# Substitutions in a minibinder against a bacterial ArsR-type protein

The target is a bacterial protein with an ArsR-type helix-turn-helix domain, a fold common among transcriptional regulators.

Target sequence: MADRLSATFAALADPTRRAILARLTEGECSVTALAEPFAMSQPAVSKHLKVLERAGLVSRGREAQWRPCRLDAGPLKDATDWLEPYRQLWEARFDRLDAYLAELQAGAGPASKSKPKPRKPR

The site was largely helical, comprising an N-terminal patch and a long stretch nearer the C-terminus. The 86-residue binder lay across both with two helices.

Starting binder: SNELKEKVKWAKQMINKIQEKKQWVAEVKAEIIQRKKEAAGKDDDEVDELAKKIDTLDKIMDALNDLLDTMKIIHEFLMILFAASQ

Co-folded model of the target and the binder:
């Protein structure tokens, strides 16, 4: 599926869905048990779970008929791996910002003077 | 797992760095605003130049806020991933 990464980021964009995933790191649970701490109806939680399942971030167990919700970290790992090459870019941008701020402060010091205007030659 | 722990640490360090840069931008902006007040009514060219620097600093602050929001989400992703790997 060429769009799996897009589905992963779309699923992760919602803070409620991120909170659901965080809860599932503590262990699997039923939809009913999951709904209680979020003060959400079971249909509302199920709507979020469908998005997470479609993205591959949640799976349902096959034990017993209540089928627990489980975290599947694979797509999350894919998303973090996709972001990894940007680390050097951010570091370089910080170096440029530091140089700019230092330059502005050097011009703002107590000994700093306005640039003299050029005189018109005769 | 050790690799993930280092990524979580990196993301937290980036958040801290961004917050420090925001403070530094705010300090520089305050200095430029004061210089603009002192130049007012005396040097119109300097006032215009300083206003452009303030504008640039405002745009830099906006970009830092966007990056901070992004890094907080990335840190949350990495925390969830690290927890899931235990």
């Amino acid at each position: 599926m060429a769009d799996r990464l897009s589905a992963t980021f779309a699923a992760l964009a919602d803070p409620t869905r991120r909170a659901i995933l965080a809860r599932l790191t503590e262990g699997e649970c039923s939809v009913t048990a999951l709904a209680e701490p979020f003060a959400m109806s079971q249909p509302a939680v199920s709507k979020h779970l469908k998005v997470l399942e479609r993205a591959g971030l949640v799976s349902r167990g096959r034990e017993a008929q209540w089928r627990p919700c489980r975290l599947d970290a694979g797509p999350l790992k894919d998303a973090t791996d996709w972001l990894e090459p940007y680390r050097q870019l951010w570091e370089a941008r910080f170096d440029r910002l530091d140089a700019y701020l230092a330059e502005l402060q050097a011009g703002a010091g107590p000994a700093s003077k306005s640039k003299p205007k050029p005189r018109k030659p005769r | 797992s050790n690799e993930l722990k280092e990524k979580v640490k990196w993301a937290k360090q980036m958040i801290n760095k961004i917050q420090e840069k925001k403070q530094w931008v705010a300090e520089v902006k305050a200095e430029i605003i004061q210089r603009k007040k002192e130049a007012a009514g005396k040097d119109d060219d300097e006032v215009d130049e300083l206003a452009k620097k303030i504008d640039t600093l405002d745009k830099i602050m906006d970009a830092l806020n966007d990056l901070l929001d992004t890094m907080k989400i990335i840190h949350e992703f990495l925390m969830i991933l690290f927890a899931a790997s235990q």

All structures and outcomes here were computed, and none has been checked by experiment. Each design was built on the current lead, initially the starting binder, and compared with it.

## Design 1: W24->K

The W24->K variant was predicted to lose affinity. In binder helix 1, tryptophan had covered target D98, L101, A102 and Q105. Lysine retained only the L101 contact and a hydrogen bond to Q105. New contacts at binder V25 and R35 apparently could not replace the broad ring.

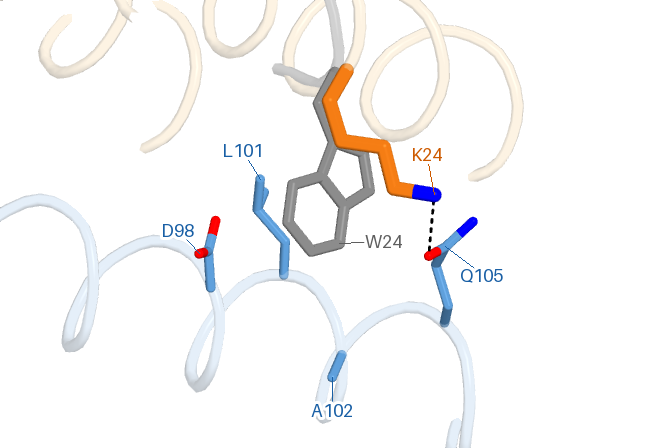
Binder W24->K beside target D98, L101, A102 and Q105, with the old side chain gray, the new one orange and target residues blue. Throughout, dashed lines are the polar contacts of just the one model drawn; the text counts only contacts that most of the models share.

## Design 2: E76->T

The E76->T variant was thought to leave the binder less able to bind. The glutamate, in helix 2, had formed a salt bridge with target R18, which the short, neutral threonine could not replace. Binder F77, I80 and L81 each lost a contact too, suggesting that the charge pair steadied this end of the helix.

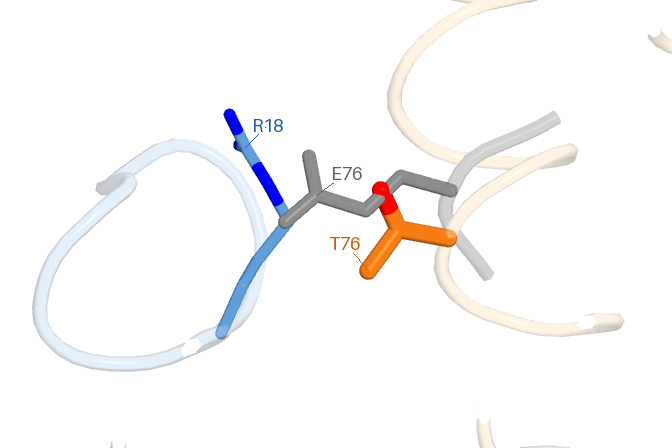
Binder E76->T beside target R18.

## Design 3: K17->F and V28->M

Modelled engagement of the target waned with K17->F and V28->M, both in helix 1. Phenylalanine kept the contact with target F94 and also reached R119, K120 and P121 in the target's tail. Methionine kept target L104 and Q105 but lost L101, and binder E31 lost its hydrogen bond to Q105. Neither substitution was tested alone, so either could have been responsible.

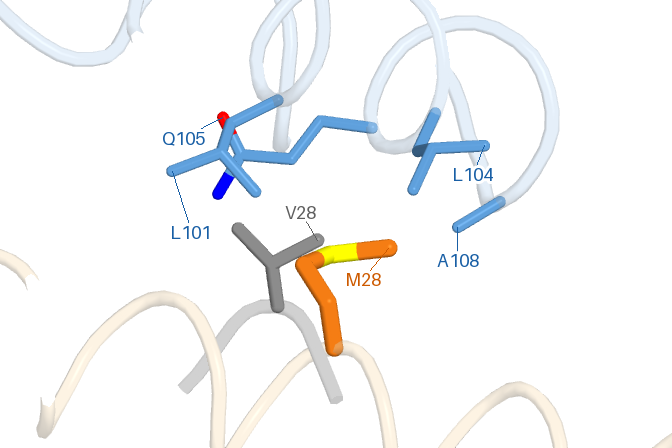
Binder V28->M beside target L101, L104, Q105 and A108.

## Design 4: L64->I

With L64->I in helix 2, predicted affinity was neither raised nor lowered. Leucine had rested against target L97, which isoleucine only grazed, while binder M14 picked up target E91. The position seemed to tolerate a differently branched hydrophobic side chain, and the current lead stood.

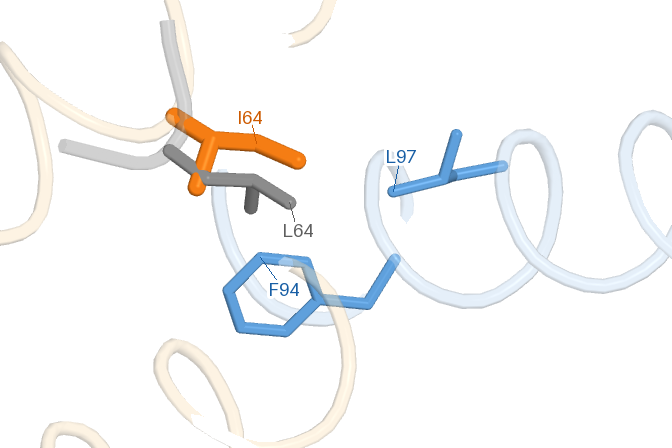
Binder L64->I beside target F94 and L97.

## Design 5: K7->I

The K7->I variant lost affinity in the model. Near the start of helix 1, lysine had formed a salt bridge with target E84. Isoleucine touched target T80 instead, probably a poor exchange for a complementary charge.

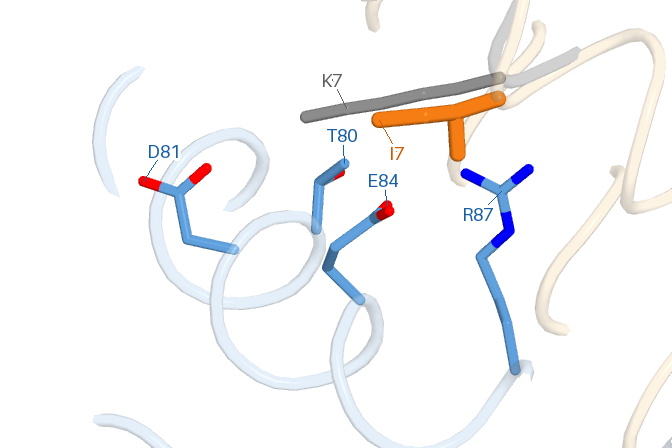
Binder K7->I beside target T80, D81, E84 and R87.

## Design 6: F77->Y and A83->P

F77->Y with A83->P, both late in helix 2, was expected to leave the binder less able to bind. Phenylalanine had nestled among target F9, L12, R18 and L76, whereas tyrosine kept only L12 and R18. Proline scarcely reached alanine's partner, target T25. The binder also repositioned, bringing its E3 near the like-charged target D81. A hydroxyl in a greasy pocket or a proline in a helix could each have been the cause.

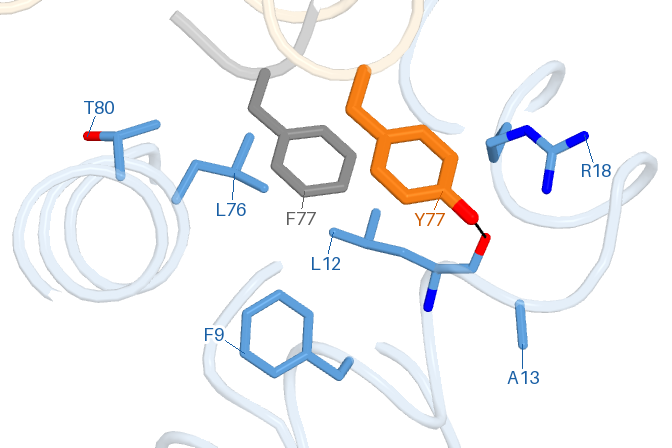
Binder F77->Y beside target F9, L12, A13, R18, L76 and T80.

## Design 7: D43->N

Predicted engagement persisted essentially unchanged with D43->N. Neither side chain, in the loop between the binder's helices, made lasting contact with the target, which probably explained why the charge mattered little. Binder I73 gained a contact with target R18, but the substitution was not kept.

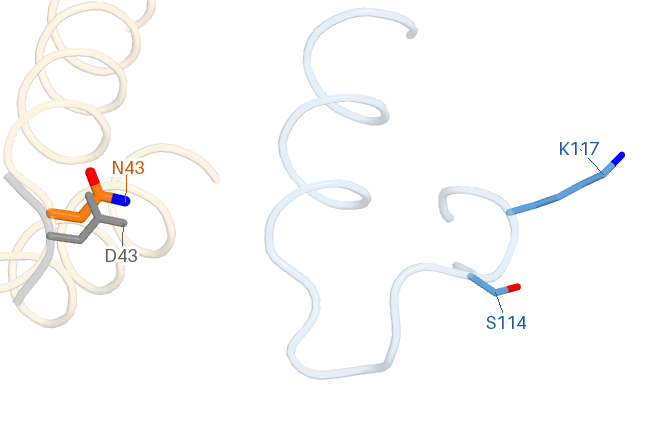
Binder D43->N with target S114 and K117.

## Design 8: L64->A and A84->L

Combining L64->A and A84->L in helix 2 lowered computed affinity. Alanine at 64 gave up target L97, while leucine at 84 turned glancing contacts with target L71 and A73 into firmer ones. Since isoleucine had been tolerated at 64, the loss of hydrophobic bulk was a plausible cause, though the pair was never separated.

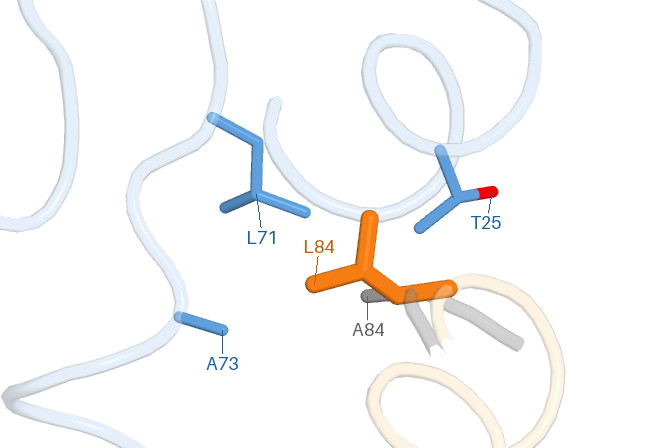
Binder A84->L beside target T25, L71 and A73.

## Design 9: E46->A

The E46->A variant was predicted to keep its affinity. This position, early in helix 2, had no persistent target partner before or after, so there was presumably little to lose. The current lead was retained.

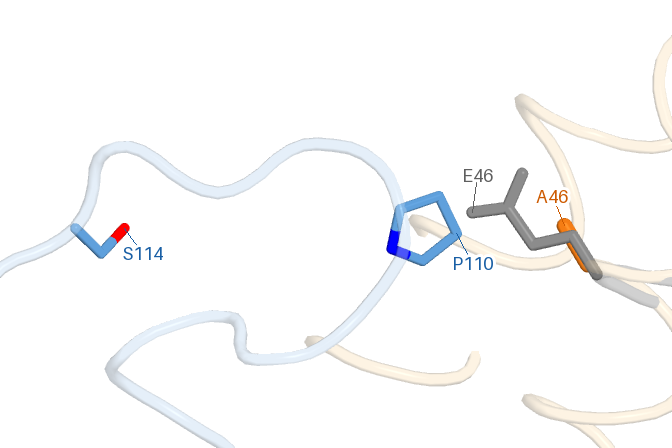
Binder E46->A with target P110 and S114.

## Design 10: D43->I and E46->S

D43->I with E46->S was thought to leave the binder about as able to bind. Both positions stayed off the interface, consistent with the earlier substitutions there, and binder I73 again met target R18. Neither substitution was carried forward.

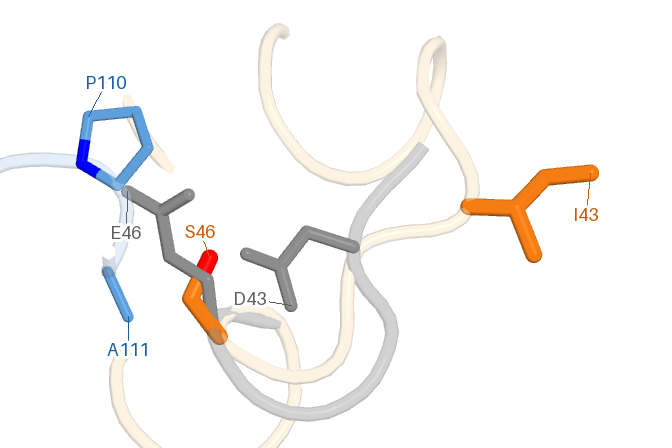
Binder D43->I and E46->S with target P110 and A111, the old binder overlaid on the new pose.

## Design 11: E31->A

Modelled engagement held steady with E31->A in helix 1. Alanine gave up the hydrogen bond to target Q105, suggesting that this bond contributed little, perhaps because water could substitute. The starting binder remained the current lead.

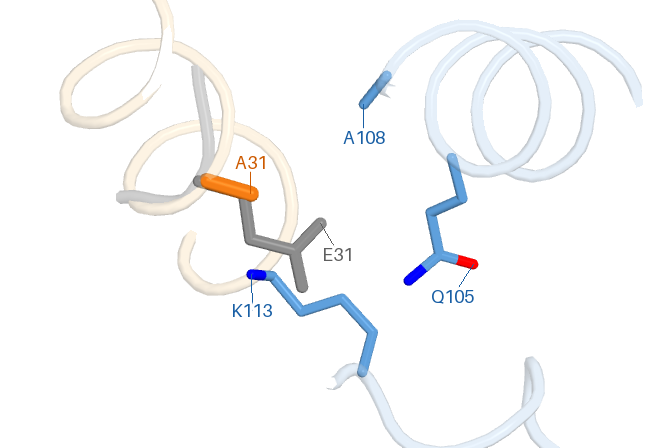
Binder E31->A with target Q105, A108 and K113.

## Design 12: I18->T and I60->H

Together, I18->T in helix 1 and I60->H in helix 2 raised predicted affinity, and this design became the current lead. Threonine only brushed isoleucine's former partner, target F94, while histidine kept both target L97 and Y100. Binder V25 gained L97, and binder K21 shifted its packing from L97 to D98. Histidine's ring may have suited Y100, but the contacts did not clearly explain the gain or assign it to either substitution.

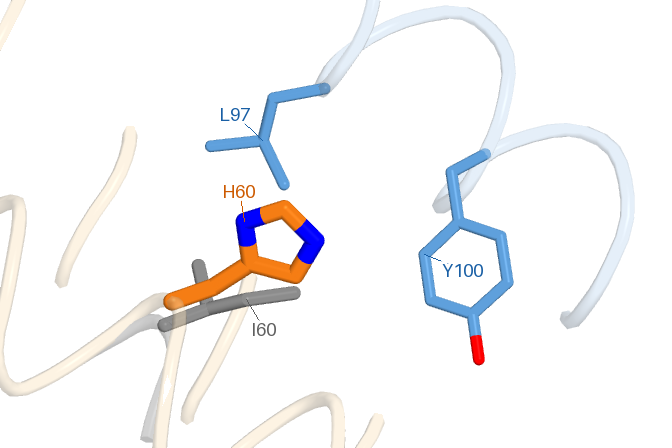
Binder I60->H beside target L97 and Y100.

## Design 13: M71->F

The M71->F variant gained affinity in the model and became the current lead, retaining T18 and H60. Methionine, in helix 2, had touched target W90, whereas phenylalanine reached both W90 and F94. Binder T18 and L64 also closed onto F94, and binder K21 returned to target L97. A rigid ring probably filled this aromatic patch better than a flexible chain.

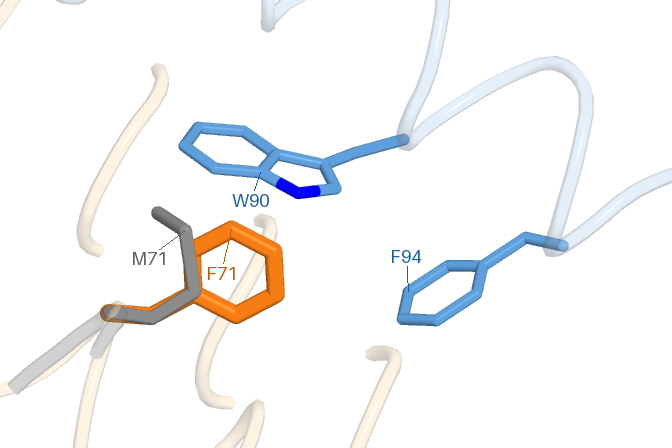
Binder M71->F beside target W90 and F94.

## Design 14: I73->V

I73->V in helix 2 was expected to leave the binder just as able to bind. Valine lay against target R18, which isoleucine had only skimmed. That contact had also appeared in earlier designs without evident benefit, and I73 was kept.

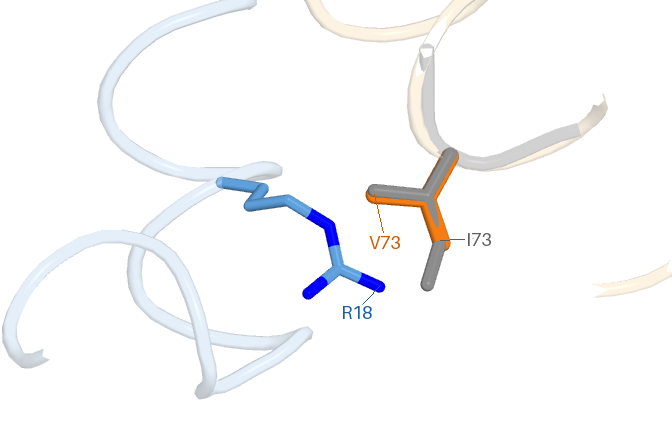
Binder I73->V beside target R18.

## Design 15: E76->D

Computed engagement remained much the same with E76->D. The shorter aspartate preserved the salt bridge to target R18, while nearby binder F77 traded R18 for target T80. Set against the threonine result, this suggested that charge mattered more than length. The current lead kept E76.

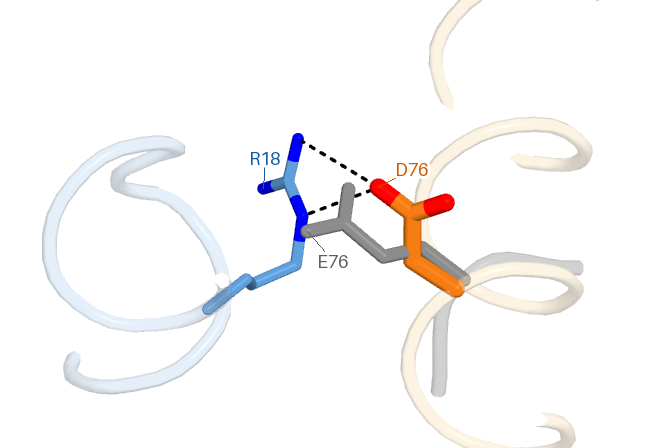
Binder E76->D beside target R18.

## Design 16: L78->Y

L78->Y in helix 2 raised predicted affinity, and the design became the current lead. Tyrosine lay against target T80, as leucine had, while binder F77 gained target T80 and L83 and binder I73 gained target R18. The larger ring may have seated this segment better, although some of those contacts had also appeared without a gain.

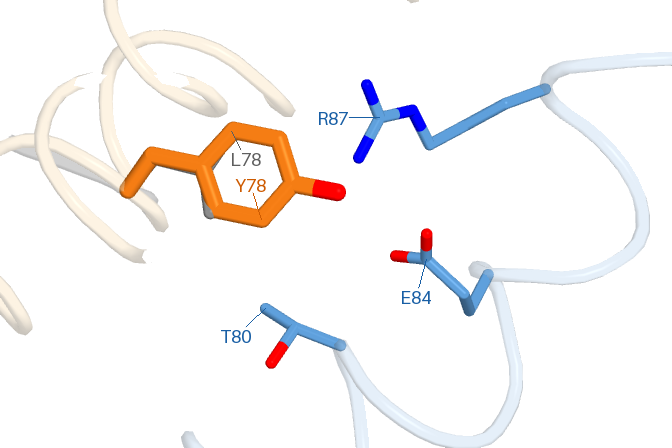
Binder L78->Y beside target T80, E84 and R87.

## The resulting binder

The best design carried I18->T, I60->H, M71->F and L78->Y. It was predicted to bind far better than the starting binder, with a confidently modelled interface.

Final binder: SNELKEKVKWAKQMINKTQEKKQWVAEVKAEIIQRKKEAAGKDDDEVDELAKKIDTLDKHMDALNDLLDTFKIIHEFYMILFAASQ

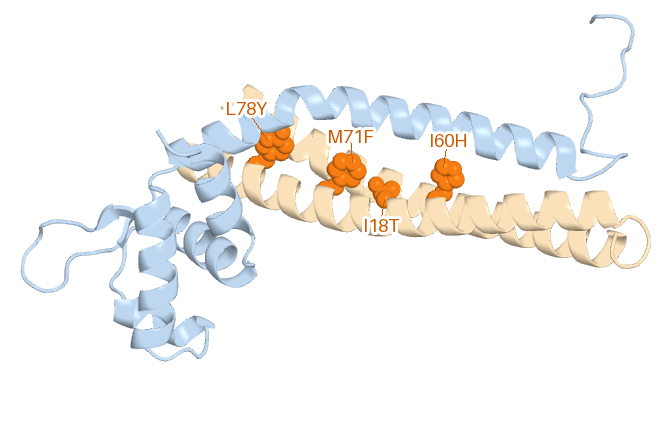
The final complex, with the target pale blue, the binder pale orange and side chains that differ from the start as orange spheres.

## What the target wanted from a binder

The predictions favored large rings along the target's long helical stretch: binder W24 over L101 and its neighbors, F71 against W90 and F94, and Y78 at T80. Binder H60, facing target L97 and Y100, was favored in combination with T18. They also favored two charge pairs, binder K7 with target E84 and an acid of either length at binder 76 with target R18.

Less certainly, because the evidence came from paired substitutions, they favored keeping binder V28 against target L101, a bulky aliphatic residue at binder 64 near target L97, and binder F77 in the hydrophobic pocket by target L12 and L76. Binder positions 31, 43, 46 and 73 tolerated the substitutions tried.

The predictions argued against replacing W24 with a slender chain, removing either charge pair, or combining tyrosine at binder 77 with proline at 83.